User: The target is bacterial 2-C-methyl-D-erythritol 4-phosphate cytidylyltransferase: MKITDKFWAIVPAAGTGSRMQADCPKQYLELNNKPVLIHTLERLGTCPGITGVGLGISADDARWPALEFEADWLPCVCDGGAERAETVSNILDEMADIIADRDWVLVHDAARPCVTHAEVISLMQQASRTDGGLLGRPLTDTIKFADDAGNVQRTVPREGLWRAQTPQMFRYAELRSALQKANEAGNSVTDEASAMEQAGIHPLMVEGRPENIKITLPGDIELAEIFMQKQEQQ

The starting nanobody is: QVQLQESGGGLVQAGGSLRLSCAASGNTSSIYSMGWYRQAPGKEREFVAAIMRNGFAVYADSVKGRFTISRDNAKNTVYLQMNSLKPEDTAVYYCASRKGKYWGQGTQVTVSS

Predicted starting complex, target first:
């Protein structure tokens, strides 16, 4: 009898958040009197079906130890690397003895605290029947292509185009291999799905919610607070 | 370089208990997790249990509730407490780290009916 495959979450959080132009990395900004990162970790760690969460932080991160945060579902807090892909690879290596090759790994942005359990469960249910998947949303705005001078050249047909979100879910062994191959080839990857595409795996798009925003700009904290307050009232 | 040494194997009657130990030596600062695998004659090596440095543990379904993995980080030692042993638990038990990058030599566990 085959053992049921497990689901794990990992959170690369070694980035500095320089686009926010603040002294504090964006994942450490406070949202309802709690760091964004802690909200994100708790959403994943308390999600039914997630076995455990791994976190990768900057090697010189002084803020994480000062939080003194511990949870039974957080077996791994390790040093990340210079790039997202290296941080993800480091977490996968640190958890290698507890994650089976066929287990699923959900990679989730530290700066997406508003992801719901329903979205994560929907992703796990749908993408586990495939080679992997990710949350995302179909484009609804008209898309323009502009030249280097900033002048519109054409309207791009939006049929079939999606905004990628996270989590992005793949089997442990396939993700680890795809990231290693991308690194050896010197290929730039922007997310885990793009590394899998380079390895010939075409993930399923699963529709997420509009509230699953990534905090990247100054006003996004206030938006996230509104979304979380509405979620708590339901 | 890491060396892993198992101990505590032996012969035991069905329903009995054994405690295995795995001591790590060498460059142990690189060891964040350790695990136990087993191989019965004529069968493939199979996962038994693993434990992270913070005590988080994972078990194979076949041993859950009967086996307990623990570790003493100060001694770089991992233990496998095996209770309610069955003849089908008979195997060579191997300690491993980094998903088999480092293996011990194995210790024989024999469960007689």
């Amino acid at each position: 009898m085959k053992i049921t495959d497990k689901f794990w979450a990992i959170v690369p959080a070694a980035g500095t958040g320089s686009r926010m132009q603040a002294d504090c990395p964006k994942q450490y900004l406070e949202l309802n009197n709690k760091p964004v990162l802690i909200h994100t970790l708790e959403r994943l760690g308390t999600c039914p079906g997630i076995t455990g969460v791994g976190l990768g932080i900057s090697a010189d991160d002084a803020r994480w130890p000062a939080l003194e945060f511990e949870a039974d579902w957080l077996p791994c807090v390790c040093d990340g690397g210079a790039e997202r892909a290296e941080t993800v690879s480091n977490i996968l290596d640190e958890m290698a003895d507890i994650i089976a090759d066929r287990d699923w790994v959900l990679v989730h942005d530290a700066a997406r605290p508003c992801v719901t359990h329903a979205e994560v469960i929907s992703l796990m249910q749908q993408a586990s029947r495939t080679d992997g998947g990710l949350l995302g949303r179909p484009l609804t705005d008209t898309i323009k292509f502009a030249d280097d001078a900033g002048n519109v050249q054409r309207t791009v047909p939006r049929e079939g185009l999606w905004r990628a979100q996270t989590p992005q879910m793949f089997r442990y062994a396939e993700l680890r291999s795809a990231l290693q191959k991308a690194n050896e080839a010197g290929n730039s990857v922007t997310d885990e799905a793009s590394a899998m595409e380079q390895a010939g795996i075409h993930p399923l798009m699963v529709e997420g919610r509009p509230e699953n925003i990534k905090i990247t700009l100054p006003g996004d904290i206030e938006l996230a607070e509104i979304f979380m307050q509405k979620q708590e009232q339901q | 370089q890491v060396q892993l040494q198992e101990s505590g194997g032996g012969l035991v009657q069905a329903g009995g208990s054994l405690r295995l130990s795995c001591a790590a030596s060498g460059n142990t600062s690189s060891i964040y997790s350790m695990g136990w695998y087993r191989q019965a004659p004529g069968k493939e090596r199979e996962f038994v249990a693993a434990i992270m440095r913070n005590g988080f543990a994972v078990y194979a379904d076949s041993v859950k509730g009967r086996f307990t993995i623990s570790r003493d980080n100060a001694k770089n030692t991992v233990y496998l407490q095996m209770n309610s042993l069955k003849p089908e638990d008979t195997a060579v038990y191997y300690c491993a780290s980094r998903k088999g990058k480092y293996w011990g030599q194995g210790t024989q566990v024999t469960v007689s009916s």

How does it sit on the target?

Expert: All structures and binding outcomes here come from evaluating computer-modelled interfaces, not from measurement. Numbering runs sequentially along each chain, without an antibody scheme.

The nanobody sits on the target helix carrying Glu94, Asp97 and Ile98. In CDR1, Tyr32 lies against target Glu94, and Ser33 hydrogen-bonds to target Asp97. In CDR2, Met52, Phe56 and Val58 cover a largely nonpolar patch formed by target Trp8, Thr51, Pro75 and Ile98. In CDR3, the backbones of Arg98 and Lys99 bond to target Asp97, and Lys99 forms a salt bridge with target Asp101.

User: What does Y32S/N54S do?

Expert: The predicted effect is positive, and this becomes the working design. Binder Ser32 keeps the tyrosine's contact with target Glu94 and adds a hydrogen bond to its backbone. At binder position 54, the hydrogen bond moves from the backbone of target Leu74 to that of Pro75. Short polar side chains may suit these close approaches, but neither swap can be credited alone.

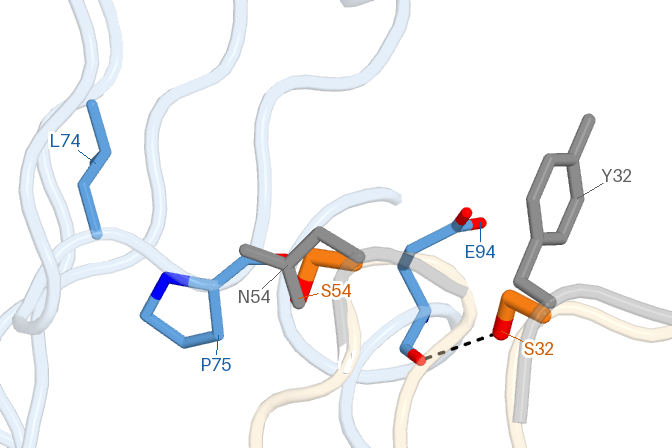
Y32S/N54S beside target Leu74, Pro75 and Glu94, with old side chains gray, new ones orange and target residues blue. Only one of the repeated predictions is pictured each time, with dashes for its possible hydrogen bonds; a bond that most other predictions lack is treated as absent in the text.

User: What about S32L?

Expert: It is predicted to bind more weakly than the working design. Leucine still touches target Glu94, but its side chain cannot hydrogen-bond, and binder Met52 loses contact with target Glu94 and Met95. The added bulk may hold the binder off the helix.

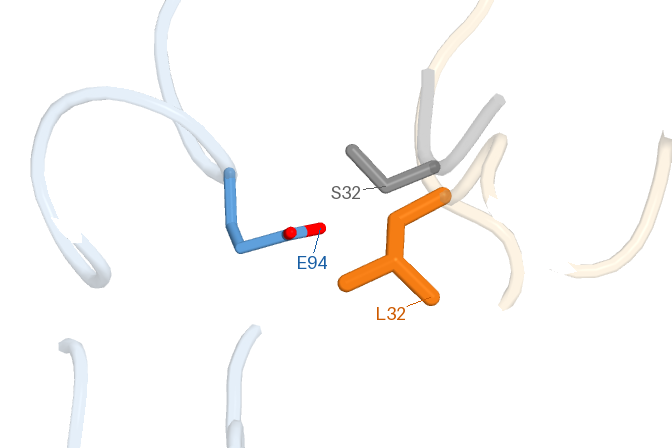
S32L beside target Glu94.

User: How does A50R/F56V fare?

Expert: It comes out far behind in the prediction, with no reliable placement on the target. In the working design, binder Ala50 rests against target Asp97, and Phe56 covers target Trp8, Pro75 and Ile98. Arginine may be too long despite its complementary charge, and valine may cover too little, but the effects cannot be separated.

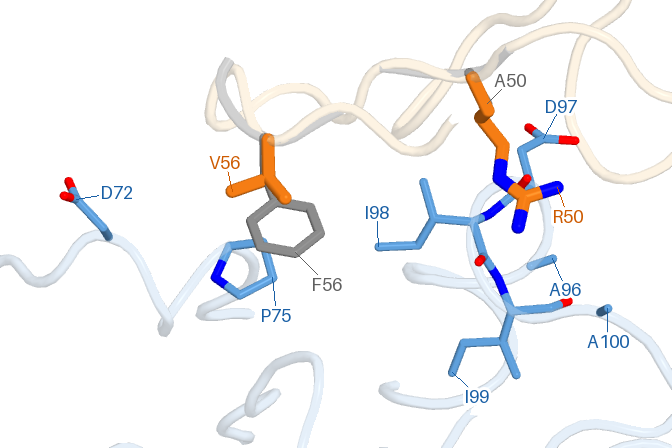
A50R/F56V laid onto the earlier pose, near target Pro75, Asp97 and Ile98.

User: And S32G?

Expert: This swap is predicted to stabilize the complex and joins the working design. Glycine gives up the serine's hydrogen bond and only grazes target Glu94, but neighbouring binder Ser33 gains bonds to the backbone of target Glu94 and Ala96. Removing the side chain probably lets CDR1 settle closer to the helix.

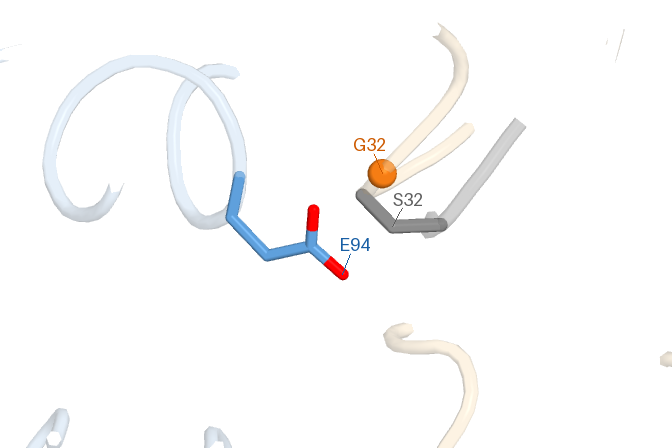
S32G beside target Glu94.

User: What happens with A50Q/S97Y?

Expert: The pair is predicted to impair binding severely, and no dependable binding arrangement emerges. Binder Ala50 normally lies against target Asp97 and Ile98, while the binder's own Ser97, in CDR3, just brushes target Asp97. Both swaps add bulk near that aspartate, so either could crowd it.

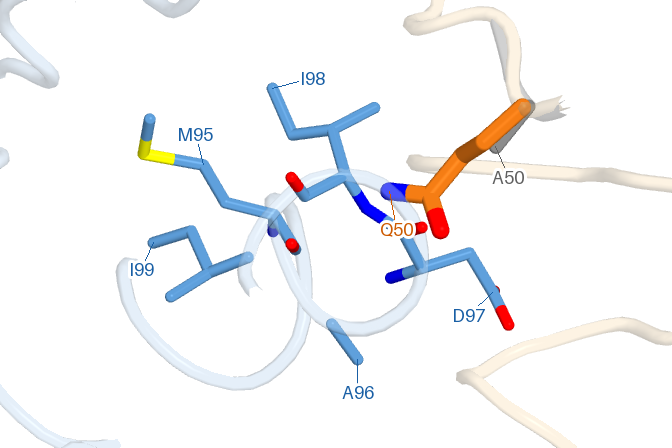
A50Q laid onto the earlier pose, near target Ala96, Asp97 and Ile98.

User: What does G32D/I51T do?

Expert: Its predicted effect is negative. Binder Asp32 puts a negative charge beside target Glu94, and binder Ser33 loses some of its bonds to the helix backbone. A new salt bridge from binder Arg98 to Glu94 does not compensate. Binder position 51 hardly reaches target Ile98 with either side chain, so repulsion or crowding at 32 is plausible, though not isolated.

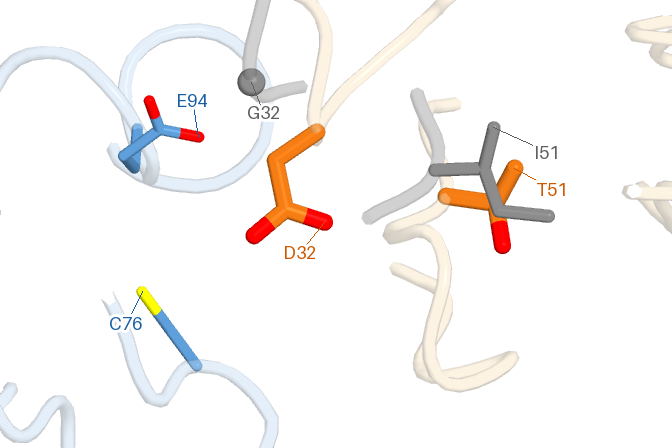
G32D/I51T with target Cys76 and Glu94.

User: How about S33Y?

Expert: It is predicted to destabilize the complex greatly, leaving the binder's placement uncertain. Binder Ser33 nestles against the helix, bonding to the side chain of target Asp97 and the backbone of Glu94, Ala96 and Asp97. An aromatic ring probably cannot fit in that space.

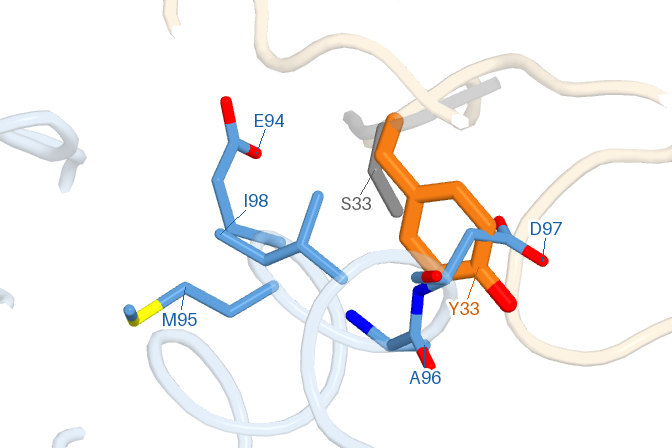
S33Y laid onto the earlier pose, with target Glu94 through Ile98.

User: And S33R/S54T?

Expert: This design falls far behind in the prediction and has no convincing docked position. It replaces both the binder serine against target Asp97 and the one bonded to the backbone of target Pro75. Threonine keeps a hydroxyl, making arginine the more drastic change, but this pair alone cannot assign the blame.

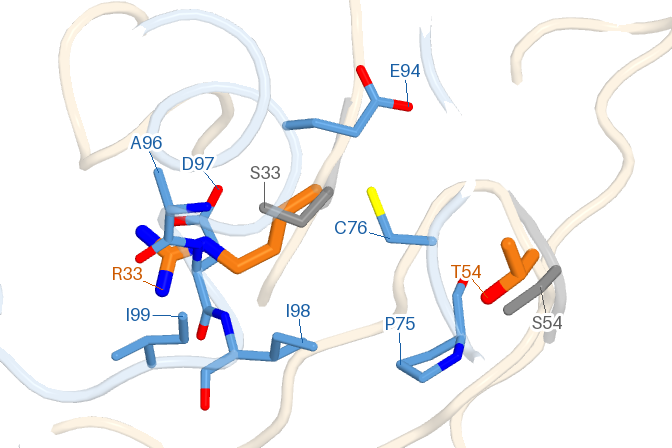
S33R/S54T laid onto the earlier pose, near target Pro75, Glu94 and Asp97.

User: What does S33R do alone?

Expert: It is predicted to bind much more weakly, again without a settled placement, so S54T is not needed for the loss. Target Glu94 and Asp97 might seem inviting partners for arginine, but the serine's close fit against their backbone suggests there is no room for it.

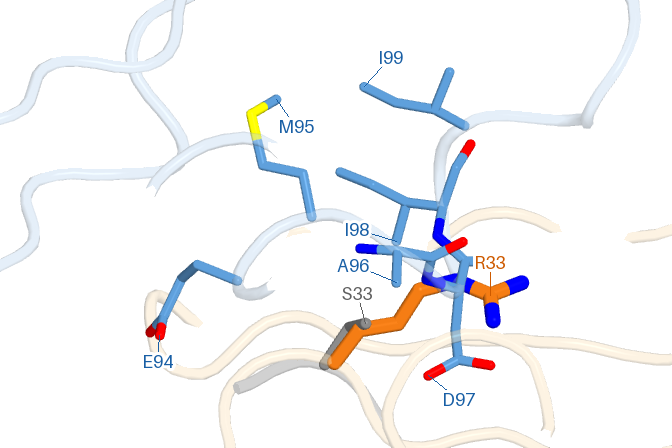
S33R laid onto the earlier pose, with target Glu94 through Ile99.

User: What about R53L/V58W?

Expert: The predicted effect is strongly negative, and the complex cannot be modelled with confidence. Leucine cannot keep binder Arg53's salt bridge with target Glu94, and tryptophan may overfill the spot where binder Val58 meets target Ile98. Either or both could be responsible.

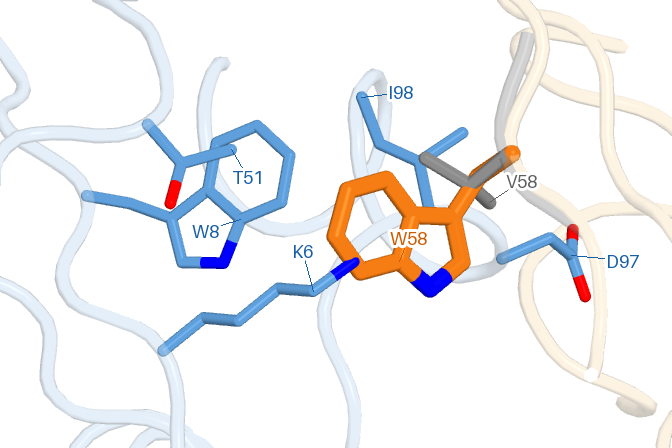
V58W laid onto the earlier pose, near target Lys6, Trp8 and Ile98.

User: How does S33G fare?

Expert: It comes out ahead in the prediction and is carried into the working design. The serine's hydrogen bonds disappear, as does one from binder Tyr37 to target Asp97, and Gly33 only skims target Glu94 and Asp97. Meanwhile, binder Phe56 gains contact with target Thr51, and binder Val58 with target Trp8. Better seating on the nonpolar patch may outweigh the lost bonds, though the contacts do not fully explain the gain.

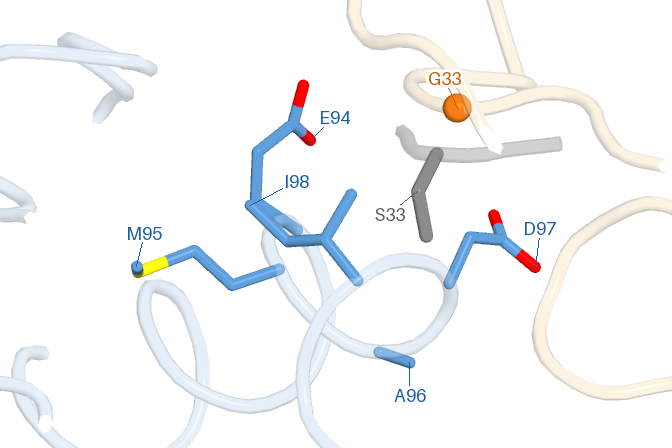
S33G with target Glu94 through Ile98.

User: What happens with M52W?

Expert: It is predicted to impair binding greatly, with no trustworthy pose. Binder Met52 fits against target Glu94 and Ile98. Methionine is slender and flexible, and a broad, rigid indole probably cannot follow the same surface.

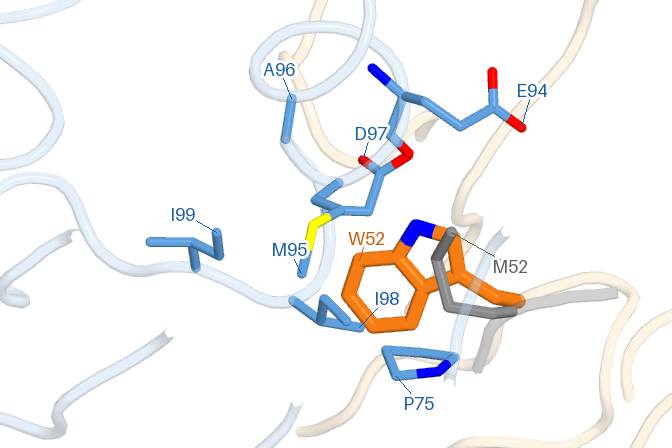
M52W laid onto the earlier pose, near target Pro75, Glu94 and Ile98.

User: And T28I?

Expert: The predicted effect is neutral, so the working design keeps Thr28. Neither residue at this CDR1 position makes lasting contact with the target. Binder Gly33 gains a backbone hydrogen bond to target Asp97, without evident benefit.

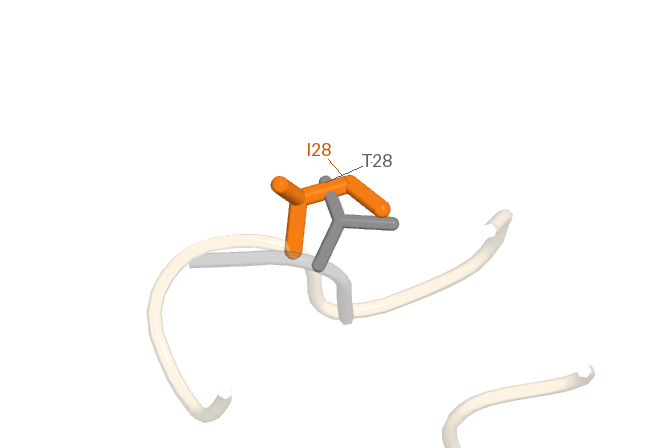
T28I, with no target residue close enough to be drawn.

User: What does F56L do?

Expert: This swap is predicted to destabilize the complex substantially. Binder Phe56 spans target Trp8, Thr51, Pro75 and Ile98, whereas leucine reaches only Trp8 and Pro75. Binder Ser54 also loses its bond to the Pro75 backbone. Being hydrophobic is apparently not enough here, and the ring's breadth seems to matter.

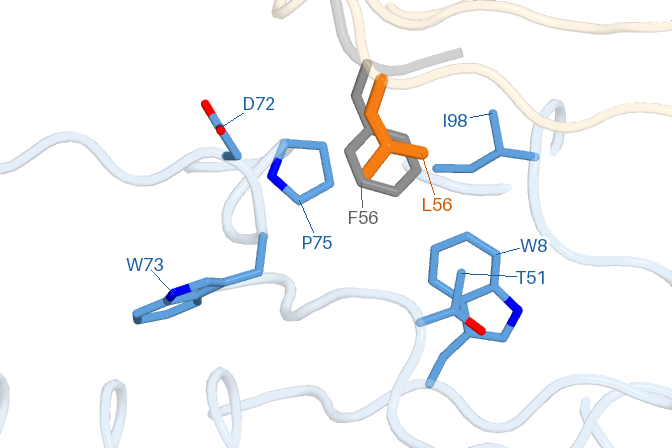
F56L among target Trp8, Thr51, Pro75 and Ile98.

User: How about S54L?

Expert: It comes out behind in the prediction. Binder Leu54 touches target Pro75 and Cys76 but cannot make the serine's hydrogen bond to the Pro75 backbone. This loop seems to favor a polar partner over extra nonpolar contact.

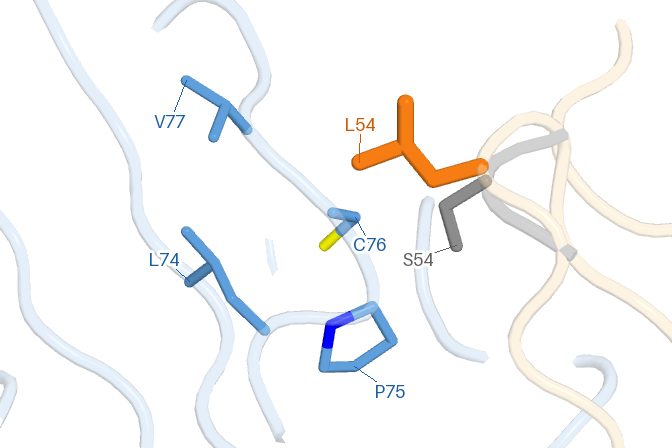
S54L beside target Leu74, Pro75, Cys76 and Val77.

User: And G33W/R98N?

Expert: The design is predicted to bind far more weakly, and in a different pose. In the working design, binder Gly33 lies by the helix, while Arg98 hydrogen-bonds to target Asp93 and Asp97 and pairs with Glu94. After the swaps, binder Trp33 sits against target Asp60, Asp61, Ala62 and Pro65, and binder Asn98 scarcely reaches target Ala59 and Asp79. Bulk at 33, loss of the arginine, or both may displace the binder.

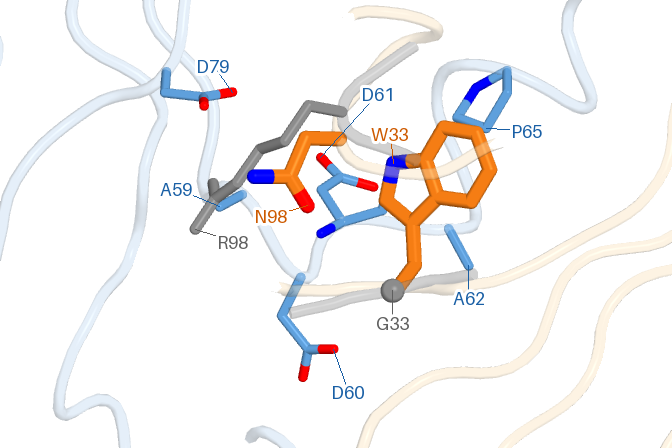
G33W/R98N with the old binder laid onto the new pose, near target Ala59 through Ala62, Pro65 and Asp79.

User: Which design is best overall?

Expert: The one carrying Y32G/S33G/N54S, which is predicted to bind far more tightly than the start, with a confidently modelled interface.

Its sequence is: QVQLQESGGGLVQAGGSLRLSCAASGNTSSIGGMGWYRQAPGKEREFVAAIMRSGFAVYADSVKGRFTISRDNAKNTVYLQMNSLKPEDTAVYYCASRKGKYWGQGTQVTVSS

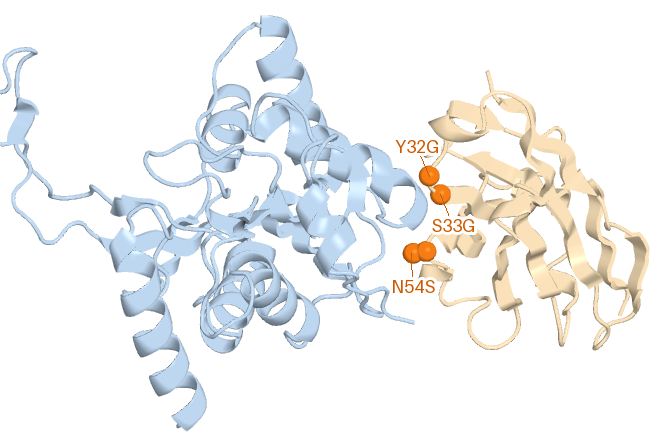
The whole final complex, with the target pale blue, the binder pale orange and the changes Y32G/S33G/N54S as orange spheres.

User: What does this target want from a binder?

Expert: The predictions favor an interface carried by CDR2 and CDR3, with minimal bulk where CDR1 meets the helix. Glycine does best among the residues tried at binder positions 32 and 33, even at the cost of hydrogen bonds.

In CDR2, they favor an aromatic Phe56 across target Trp8, Thr51, Pro75 and Ile98, a flexible Met52 against the helix, and a small hydrogen-bond donor, Ser54, at the backbone of target Pro75. Compact Ala50 and Val58 complete the binder's surface, although larger residues there appear only in paired swaps.

In CDR3, Arg98 and Lys99 pair with target Glu94 and Asp101 while their backbones bond to target Asp97. The case for positive charge there rests on modelled contacts, since neither is swapped alone.

The changes to avoid are large side chains at binder positions 32 and 33, tryptophan at 52, leucine at 54 or 56, and probably a negative charge beside target Glu94.